Mutating a minibinder against a Microbacterium NIPSNAP family protein

The target, a NIPSNAP family protein from Microbacterium or possibly one domain of it, had this sequence: MMTTLANAGVVEFRRYRLRSAAHVNVLHDLFQRYLIAGQSAAGMRIGRLYRDADAPAEFVWWRGFADMRSRRTALEAFYEGPVWAAHRDAANATMLESDDVLLLRWAAHAASAEIGGRGQACAVAAAMVIRNLHHRDADEVASRVHASLMARLDAGASVLVSETAVNDFARLPVRPEPTLVWQASFATARERDDAVVRLSDDLEWVDLISGVCSDPEIDIELLRLDPIATQRSIDQ

The 75-residue binder started as: MLDELEKLKGKSKRELRKFLKELKKENKKNQYVIIHFQIFYPIDLKDFEKKYKEELEKNKDLKDIFEFIKSLKKD

The predicted pose of the binder on its target:
């Protein structure tokens, strides 16, 4: 089953710390068997699911909605519905922390069906999360980041920033700090890692990021995101 | 610094990230090095160590954090 964020104006970047690396596979199997289909039936758009390459017990994924009103409606339908009722205990049993959720909108460019902009074959990703942008113009930062990434990455990149609308589904927390996320997609882990090293050695890129982060409250994190292997992915 | 690092053992990436943010506040002259470390940390600690050898030798707290992170990574 191919996943997509087609027509998603609002997206969530969701990061869970699970009990173990093996529990990432357990939760992924629940998603593949039940939770993707259940969420899609409720009106959600499910993006890619990843393992954090540097924290193998962390499960990372994107979820999308047409707009904030559609988000509330879809979340109510799914979390009050029978698929979640049937599987919530098994899903929750894998989790240690599930509250690191960013509610985001597209910035600097139009929304796309795929984060990172390269299509289905590019299942490996690098992302950067820049938090606590309280004293920055997030759209201005996003424009500079996007232009720099487009000049430096063949894969292109997506840039998203915190949605300003209030979280109207309080049963699921959303991080309050203004945040920027960018993500680029790659065909292989080697291509991704080479690109990240080149960025890290690029003085103009590092100066841009250092300038943004000259406010010491601003927090950055680089993520390496890998696909989660399944029996079904081998056939499809 | 060692006492604070011991408290980070077994903690999430989120707790380490919070600690690095506070270290950045305390080490204004070395903010660039700390930011660069955050970028390199997942991938290439050997290149980072080579590039910032002098800064790591001059700042014990940076050295302690770098050695702590190295101890968390596998072969």
């Amino acid at each position: 089953m191919m996943t997509t964020l087609a027509n998603a104006g609002v997206v969530e970047f969701r990061r869970y710390r699970l009990r173990s690396a093996a529990h990432v596979n357990v939760l992924h199997d629940l998603f593949q068997r039940y939770l993707i289909a259940g969420q899609s039936a409720a009106g959600m758009r499910i993006g890619r699911l990843y393992r954090d390459a540097d924290a193998p017990a962390e499960f990372v994924w994107w979820r999308g909605f047409a707009d904030m009103r559609s988000r509330r409606t879809a979340l109510e339908a799914f979390y009050e519905g029978p698929v979640w009722a049937a599987h919530r205990d098994a899903a929750n049993a894998t989790m240690l922390e599930s509250d690191d959720v960013l509610l985001l909108r597209w910035a600097a460019h139009a929304a796309s069906a795929e984060i990172g902009g390269r299509g289905q074959a590019c299942a490996v990703a690098a992302a950067m999360v820049i938090r606590n942008l309280h004293h920055r113009d997030a759209d201005e930062v996003a424009s500079r980041v996007h232009a720099s990434l487009m000049a430096r990455l063949d894969a292109g990149a997506s840039v998203l920033v915190s949605e300003t609308a209030v979280n109207d589904f309080a049963r699921l927390p959303v991080r309050p700090e203004p945040t920027l996320v960018w993500q680029a997609s790659f065909a292989t882990a080697r291509e991704r890692d080479d690109a990240v090293v080149r960025l890290s050695d690029d003085l103009e890129w590092v100066d841009l990021i250092s300038g943004v982060c000259s406010d010491p409250e601003i927090d950055i994190e680089l993520l390496r995101l890998d696909p989660i292997a399944t029996q079904r992915s081998i056939d499809q | 610094m060692l006492d604070e690092l011991e408290k980070l053992k077994g903690k999430s990436k989120r707790e380490l990230r919070k600690f690095l943010k506070e270290l950045k506040k305390e080490n204004k002259k070395n903010q660039y090095v700390i930011i660069h470390f955050q970028i390199f940390y997942p991938i290439d600690l050997k290149d980072f160590e080579k590039k910032y050898k002098e800064e790591l030798e001059k700042n014990k707290d940076l050295k302690d954090i770098f050695e702590f992170i190295k101890s968390l990574k596998k072969d």

The site covered a helical stretch of the target from Asp193 to Ser214, the following loop, and a strand from Asp219 to Arg224. The binder's second helix faced the acidic loop and strand with lysines and arginines. Its third helix and the next loop presented mostly nonpolar side chains, and its fourth helix reached the target's Asp201. All structures and changes in binding described here were computed, and none was measured.

The first design, Gln31→Lys + Phe37→Leu + Ile39→Ala, was predicted to be helpful. Ile39 had rested against the target's Met128 and Ile220, and alanine kept only Ile220. Position 31 still just grazed the target, and position 37 made no lasting contact either way. Elsewhere the binder's Ile43 picked up the target's Asp193, while Tyr32 left the target's Val206. A smaller residue at 39 may have let the helix settle differently, but the contacts gave no clear explanation. This became the current lead.

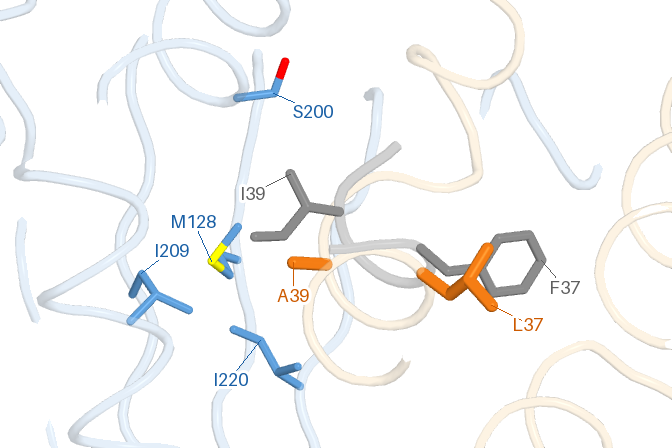
Ile39→Ala and Phe37→Leu near the target's Met128, Ser200 and Ile220, with old side chains gray, new ones orange and target residues blue. Dashes in these pictures mark polar contacts in a single prediction; the text follows the consensus of the predictions, so the two can differ.

With Arg17→Lys + His36→Asn + Ile43→His, predicted affinity fell sharply, and the binder could not be placed reliably. Arg17 had formed salt bridges with the target's Asp219 and Glu221, and His36 had only brushed its Ser200. Ile43 had nestled among the target's Asp193, Val196, Leu222 and Arg224. Polar histidine seemed a poor fit for that partly greasy patch, though its share of the loss was unknown.

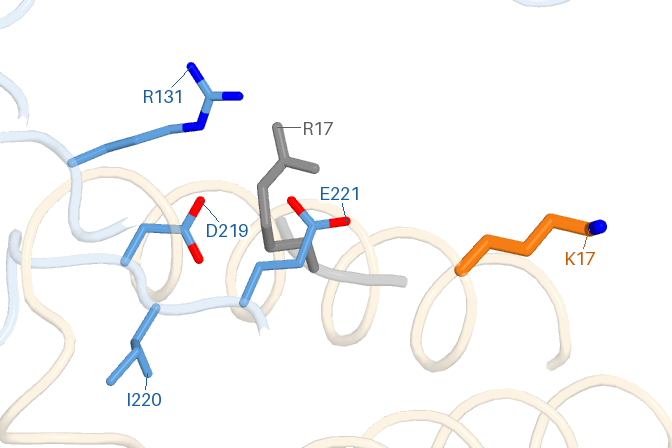
Arg17→Lys, laid onto the earlier design's pose, beside the target's Arg131, Asp219 and Glu221.

Computed binding went down for Arg14→Glu + Lys21→Arg. Arginine at 21 gained a salt bridge to the target's Asp219 but gave up the lysine's packing on Glu217. Arg14 had paired with the target's Asp99 and Asp100, whereas glutamate lost those pairs and sat near its Glu97. Putting an acid among acids was the likelier cost.

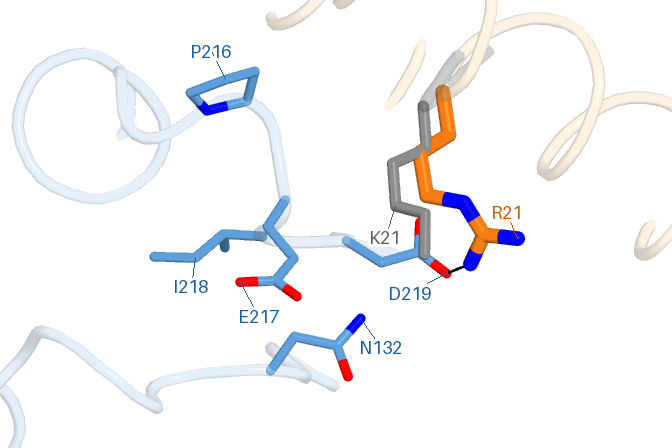
Lys21→Arg near the target's Pro216, Glu217 and Asp219.

Lys24→Arg + Tyr32→Met + Asp47→Met was predicted to be harmless, with no real gain, and was not kept. Lys24 had donated hydrogen bonds to the target's backbone at Cys213 and Ile218, and arginine did similar work at Asp215 and Ile218. Methionine at 32 lay on the target's Ser210 as tyrosine had. Met47 traded an unfavorable approach to the target's Asp201 for packing on Val197, but small gains and losses elsewhere left no net change.

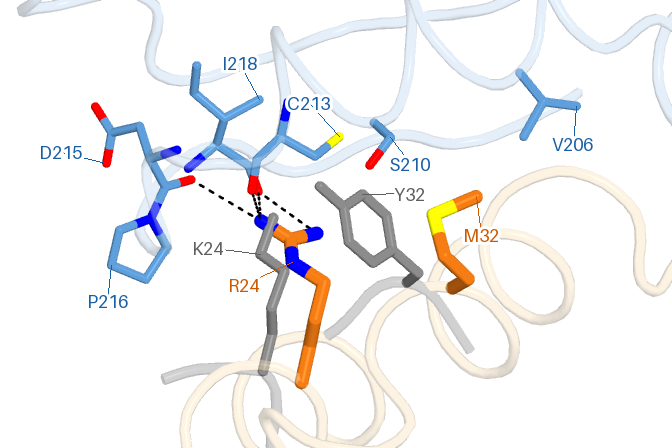
Lys24→Arg and Tyr32→Met with the target's Ser210, Cys213, Asp215 and Ile218.

For Arg17→Ala + Gln38→Tyr, predicted affinity decreased greatly and no dependable complex emerged. Alanine was too short to cover the target's Asp219 and Glu221 as Arg17 had. Gln38 had lain against the target's Ile220, where a rigid aromatic ring may have been hard to accommodate. Either mutation could have been responsible.

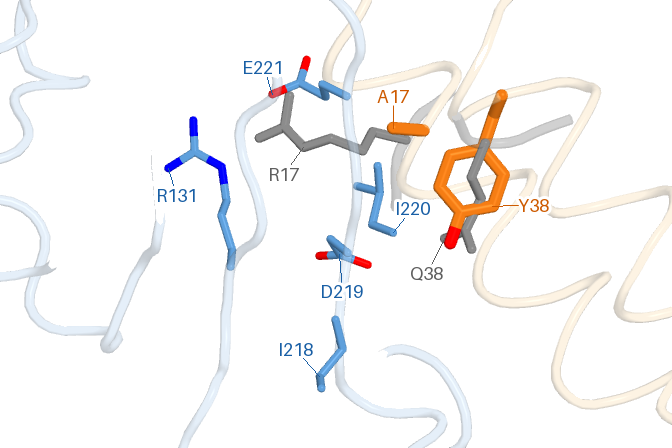
Arg17→Ala and Gln38→Tyr along the target's Asp219, Ile220 and Glu221.

Lys24→Phe + Asp47→Ser was predicted to be harmful. Phenylalanine retained the lysine's contact with the target's Pro216 but could not donate its hydrogen bonds to the backbone of Cys213 and Ile218. Ser47 removed a negative charge near the target's Asp201, though it hardly reached that residue. Leaving backbone carbonyls without a partner was the more plausible penalty.

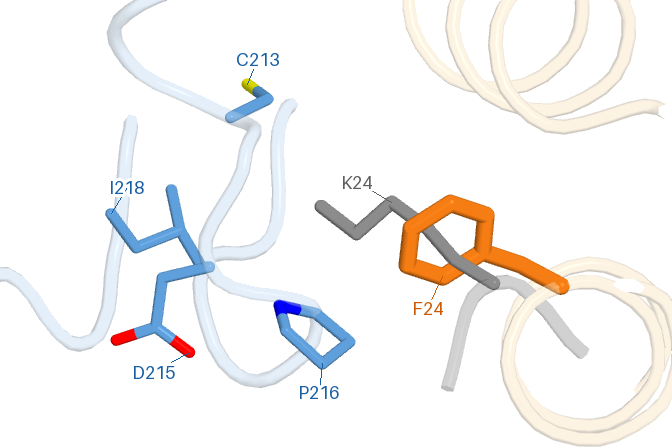
Lys24→Phe beside the target's Cys213, Pro216 and Ile218.

Next came Lys24→Tyr + Lys25→Leu, for which computed binding went down steeply and the binder's position became uncertain. Both lysines had flanked the target's Pro216, with Lys24 bonding to the backbone and Lys25 pairing with the target's Glu217. The replacements offered bulk without positive charge, which probably suited this acidic, carbonyl-rich loop poorly.

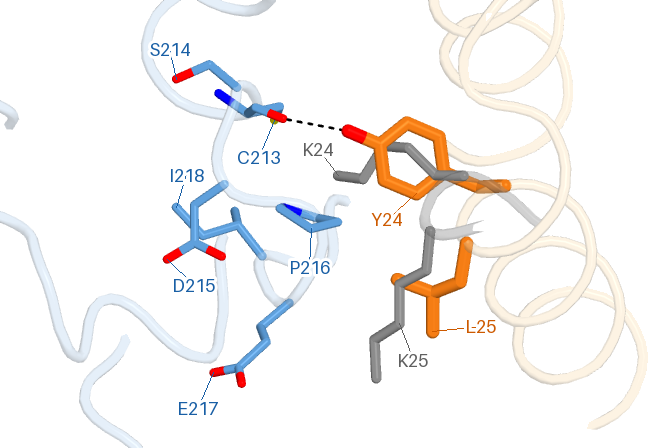
Lys24→Tyr and Lys25→Leu at the target's Asp215, Pro216 and Glu217.

Predicted affinity rose with Gln38→Met + Lys51→Ile. Where glutamine had touched the target's Ile220, methionine lay against Asp219. Lys51 had made a salt bridge to the target's Asp201 and a hydrogen bond to the backbone of Ser200, and isoleucine exchanged these for packing on Leu203. Exposed salt bridges often contribute little, so covering a leucine may have been the better bargain. The binder's Lys31 also gained a bond to the target's backbone at Ser214. Both mutations entered the current lead.

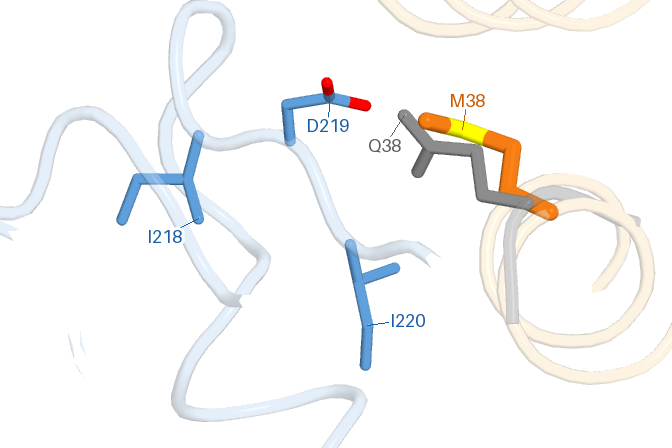
Gln38→Met next to the target's Ile218, Asp219 and Ile220.

On that background, Arg17→Leu + Asp47→Ser increased predicted affinity. Leucine gave up the arginine's salt bridges to the target's Asp219 and Glu221 and its backbone bond to Ile220, yet still packed on Glu221. Ser47 now hydrogen-bonded to the target's Asp201, replacing a like-charge pair. The binder's Lys13 also reached the target's backbone at Leu222, and Arg14 paired with the target's Glu58. Position 17 evidently did not need a charge here, and relief of repulsion at 47 may have helped. This design became the current lead.

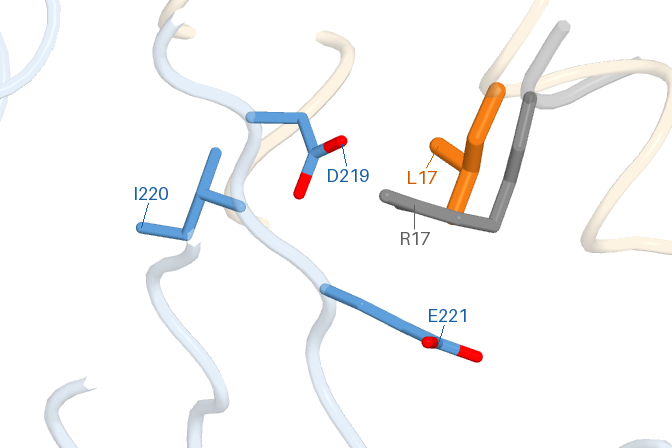
Arg17→Leu over the target's Asp219, Ile220 and Glu221.

Tyr32→Pro + Phe40→Glu was predicted to be very harmful, leaving no trustworthy binding mode. Phe40 had occupied a largely hydrophobic patch formed by the target's Met128, Val196, Leu199 and Ser200, where a carboxylate would be costly to bury. Tyr32 had rested on the target's Ser210, and proline could also have distorted the binder's third helix.

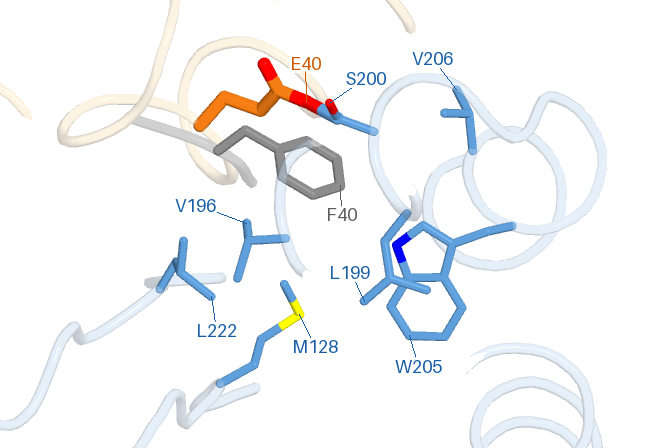
Phe40→Glu among the target's Met128, Val196, Leu199 and Ser200.

Glu26→Gln + Phe40→Glu + Ile43→Gly brought a large fall in predicted affinity, and the model did not settle on a complex. Glu26 had made no persistent contact. Glycine at 43 removed the side chain that covered the target's Val196, Val197, Leu222 and Arg224, so together with the loss of Phe40 it probably stripped away much of the nonpolar interface.

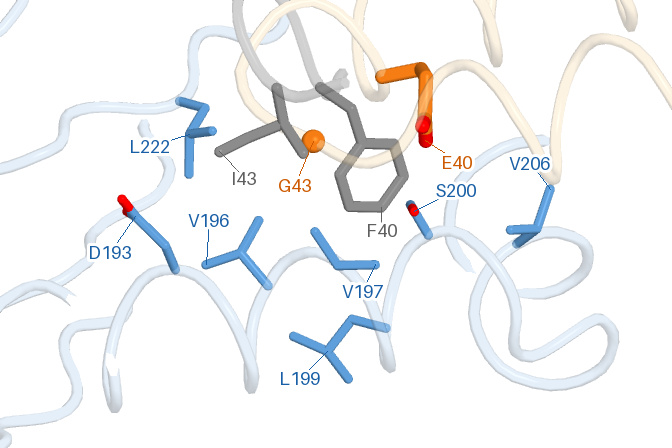
Phe40→Glu and Ile43→Gly, laid onto the earlier design's pose, near the target's Val196, Val197, Leu199 and Leu222.

Computed binding also went far down with Lys24→Arg + Phe40→Glu, again without a credible placement. Lys24 had bonded to the target's backbone at Cys213, Asp215 and Ile218, a role arginine had largely filled in an earlier design. Suspicion therefore fell on Phe40→Glu, shared by three heavy losses, although it was never tested alone.

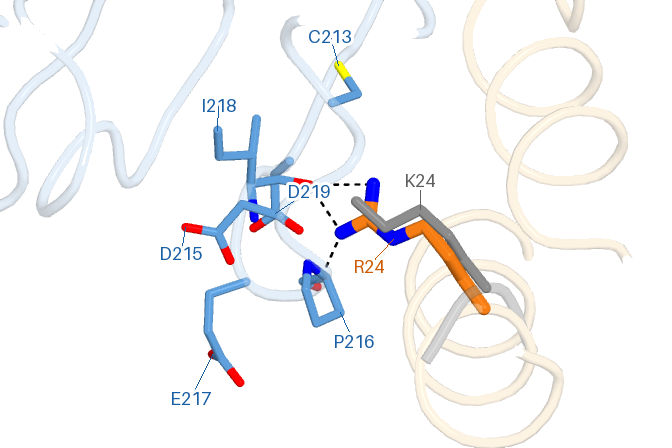
Lys24→Arg by the target's Cys213, Asp215, Pro216 and Ile218.

When Lys13→Glu + Arg14→Gln was tried, predicted affinity decreased severely and the docking became unreliable. Lys13 had formed salt bridges with the target's Asp52 and Glu221, and Arg14 with its Glu58 and Asp100. Both sat near the target's Arg15, but the acids apparently mattered more. Reversing one charge and removing the other probably spoiled that match.

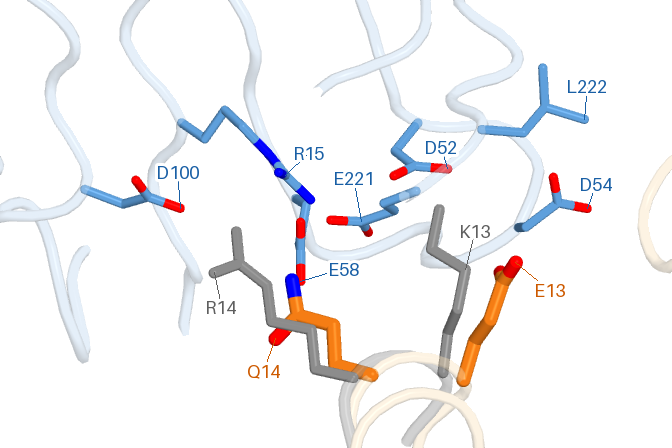
Lys13→Glu and Arg14→Gln, laid onto the earlier design's pose, with the target's Arg15, Asp52, Glu58, Asp100 and Glu221.

Lys24→Arg + Ile35→Thr + Tyr52→Phe lowered predicted affinity. Arginine still bonded to the target's backbone, at Pro216 and Ile218, but no longer at Cys213 or Asp215. Ile35 had spanned the target's Ser210 and Cys213, while the smaller, more polar threonine reached only Cys213. The binder's position 52 lost a marginal touch on the target's Val206. Thinner packing at 35 was a reasonable suspect, though not an isolated one.

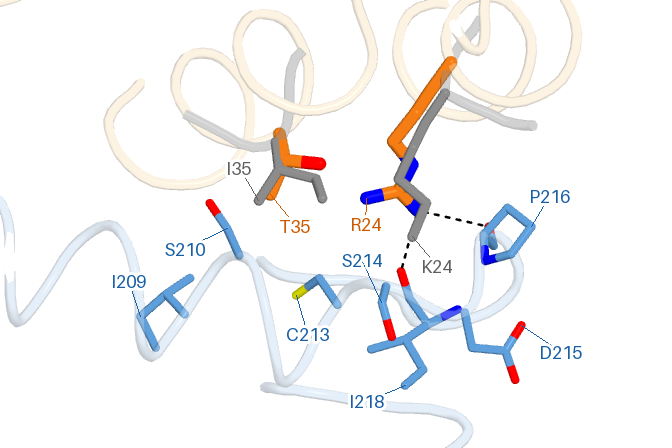
Lys24→Arg and Ile35→Thr against the target's Ser210, Cys213, Pro216 and Ile218.

Lys46→Glu + Ser47→Ala was predicted to be strongly harmful. Alanine could not keep the serine's hydrogen bond to the target's Asp201, and position 46 made no stable contact before or after. Farther away, the binder's Lys21 lost its hold on the target's Glu217. Added negative charge near an acidic surface may have contributed, but the contacts did not account for so large a drop.

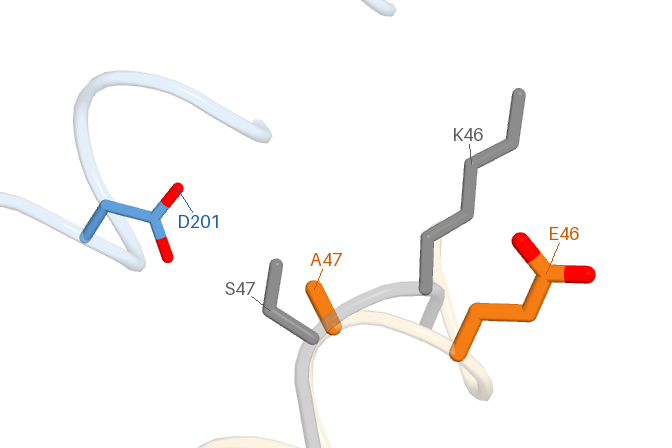
Ser47→Ala and Lys46→Glu with the target's Asp201, the old binder laid onto the new pose.

With Ala39→Gly + Ile51→Met, computed binding went down a long way, and no convincing arrangement was found. Ala39 had touched the target's Ile220, and Ile51 its Leu203. Glycine removed the contacting methyl group and may have loosened the helix just before Phe40, while flexible methionine may have fitted less snugly than isoleucine.

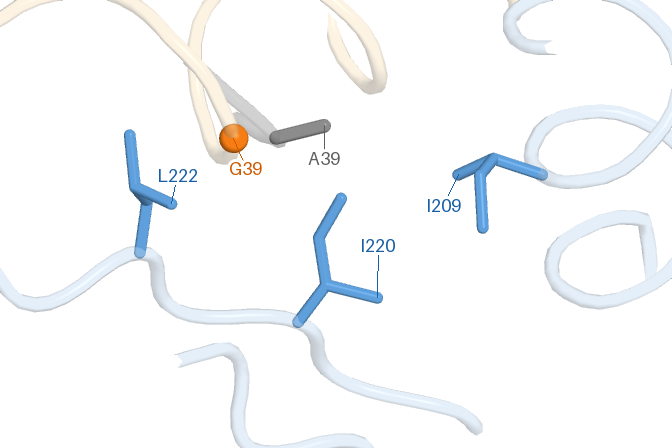
Ala39→Gly near the target's Ile209, Ile220 and Leu222.

The best design overall carried Arg17→Leu + Gln31→Lys + Phe37→Leu + Gln38→Met + Ile39→Ala + Asp47→Ser + Lys51→Ile. Its predicted binding was far better than that of the starting design, and its interface was modelled with confidence. Its sequence was: MLDELEKLKGKSKRELLKFLKELKKENKKNKYVIIHLMAFYPIDLKSFEKIYKEELEKNKDLKDIFEFIKSLKKD

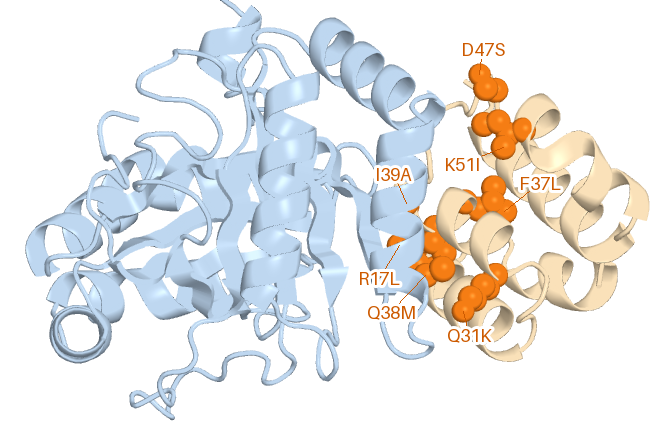
The whole final complex, with the target pale blue, the binder pale orange and side chains that differ from the start as orange spheres.

The predictions favored a binder with a nonpolar center and a positively charged flank, though every mutation was judged in combination with others. At the center, they favored Phe40 on the target's Met128, Val196 and Leu199, with Ile43 beside it on Val196 and Leu222. Around these sat Ile35 on the target's Cys213, Met38 and a small Ala39 on its Ile220, and Ile51 on its Leu203. On the flank, they favored basic residues at binder positions 13, 14, 21 and 25 facing the target's acids, and lysine at 24 bonding to the loop backbone, with arginine a possible substitute. Leucine served at 17, and a neutral hydrogen-bonding serine at 47 suited the target's Asp201. They argued against acids at binder positions 13, 14, 40 and perhaps 46, aromatic rings at 24, polar replacements at 35 or 43, and glycine or proline in the third helix.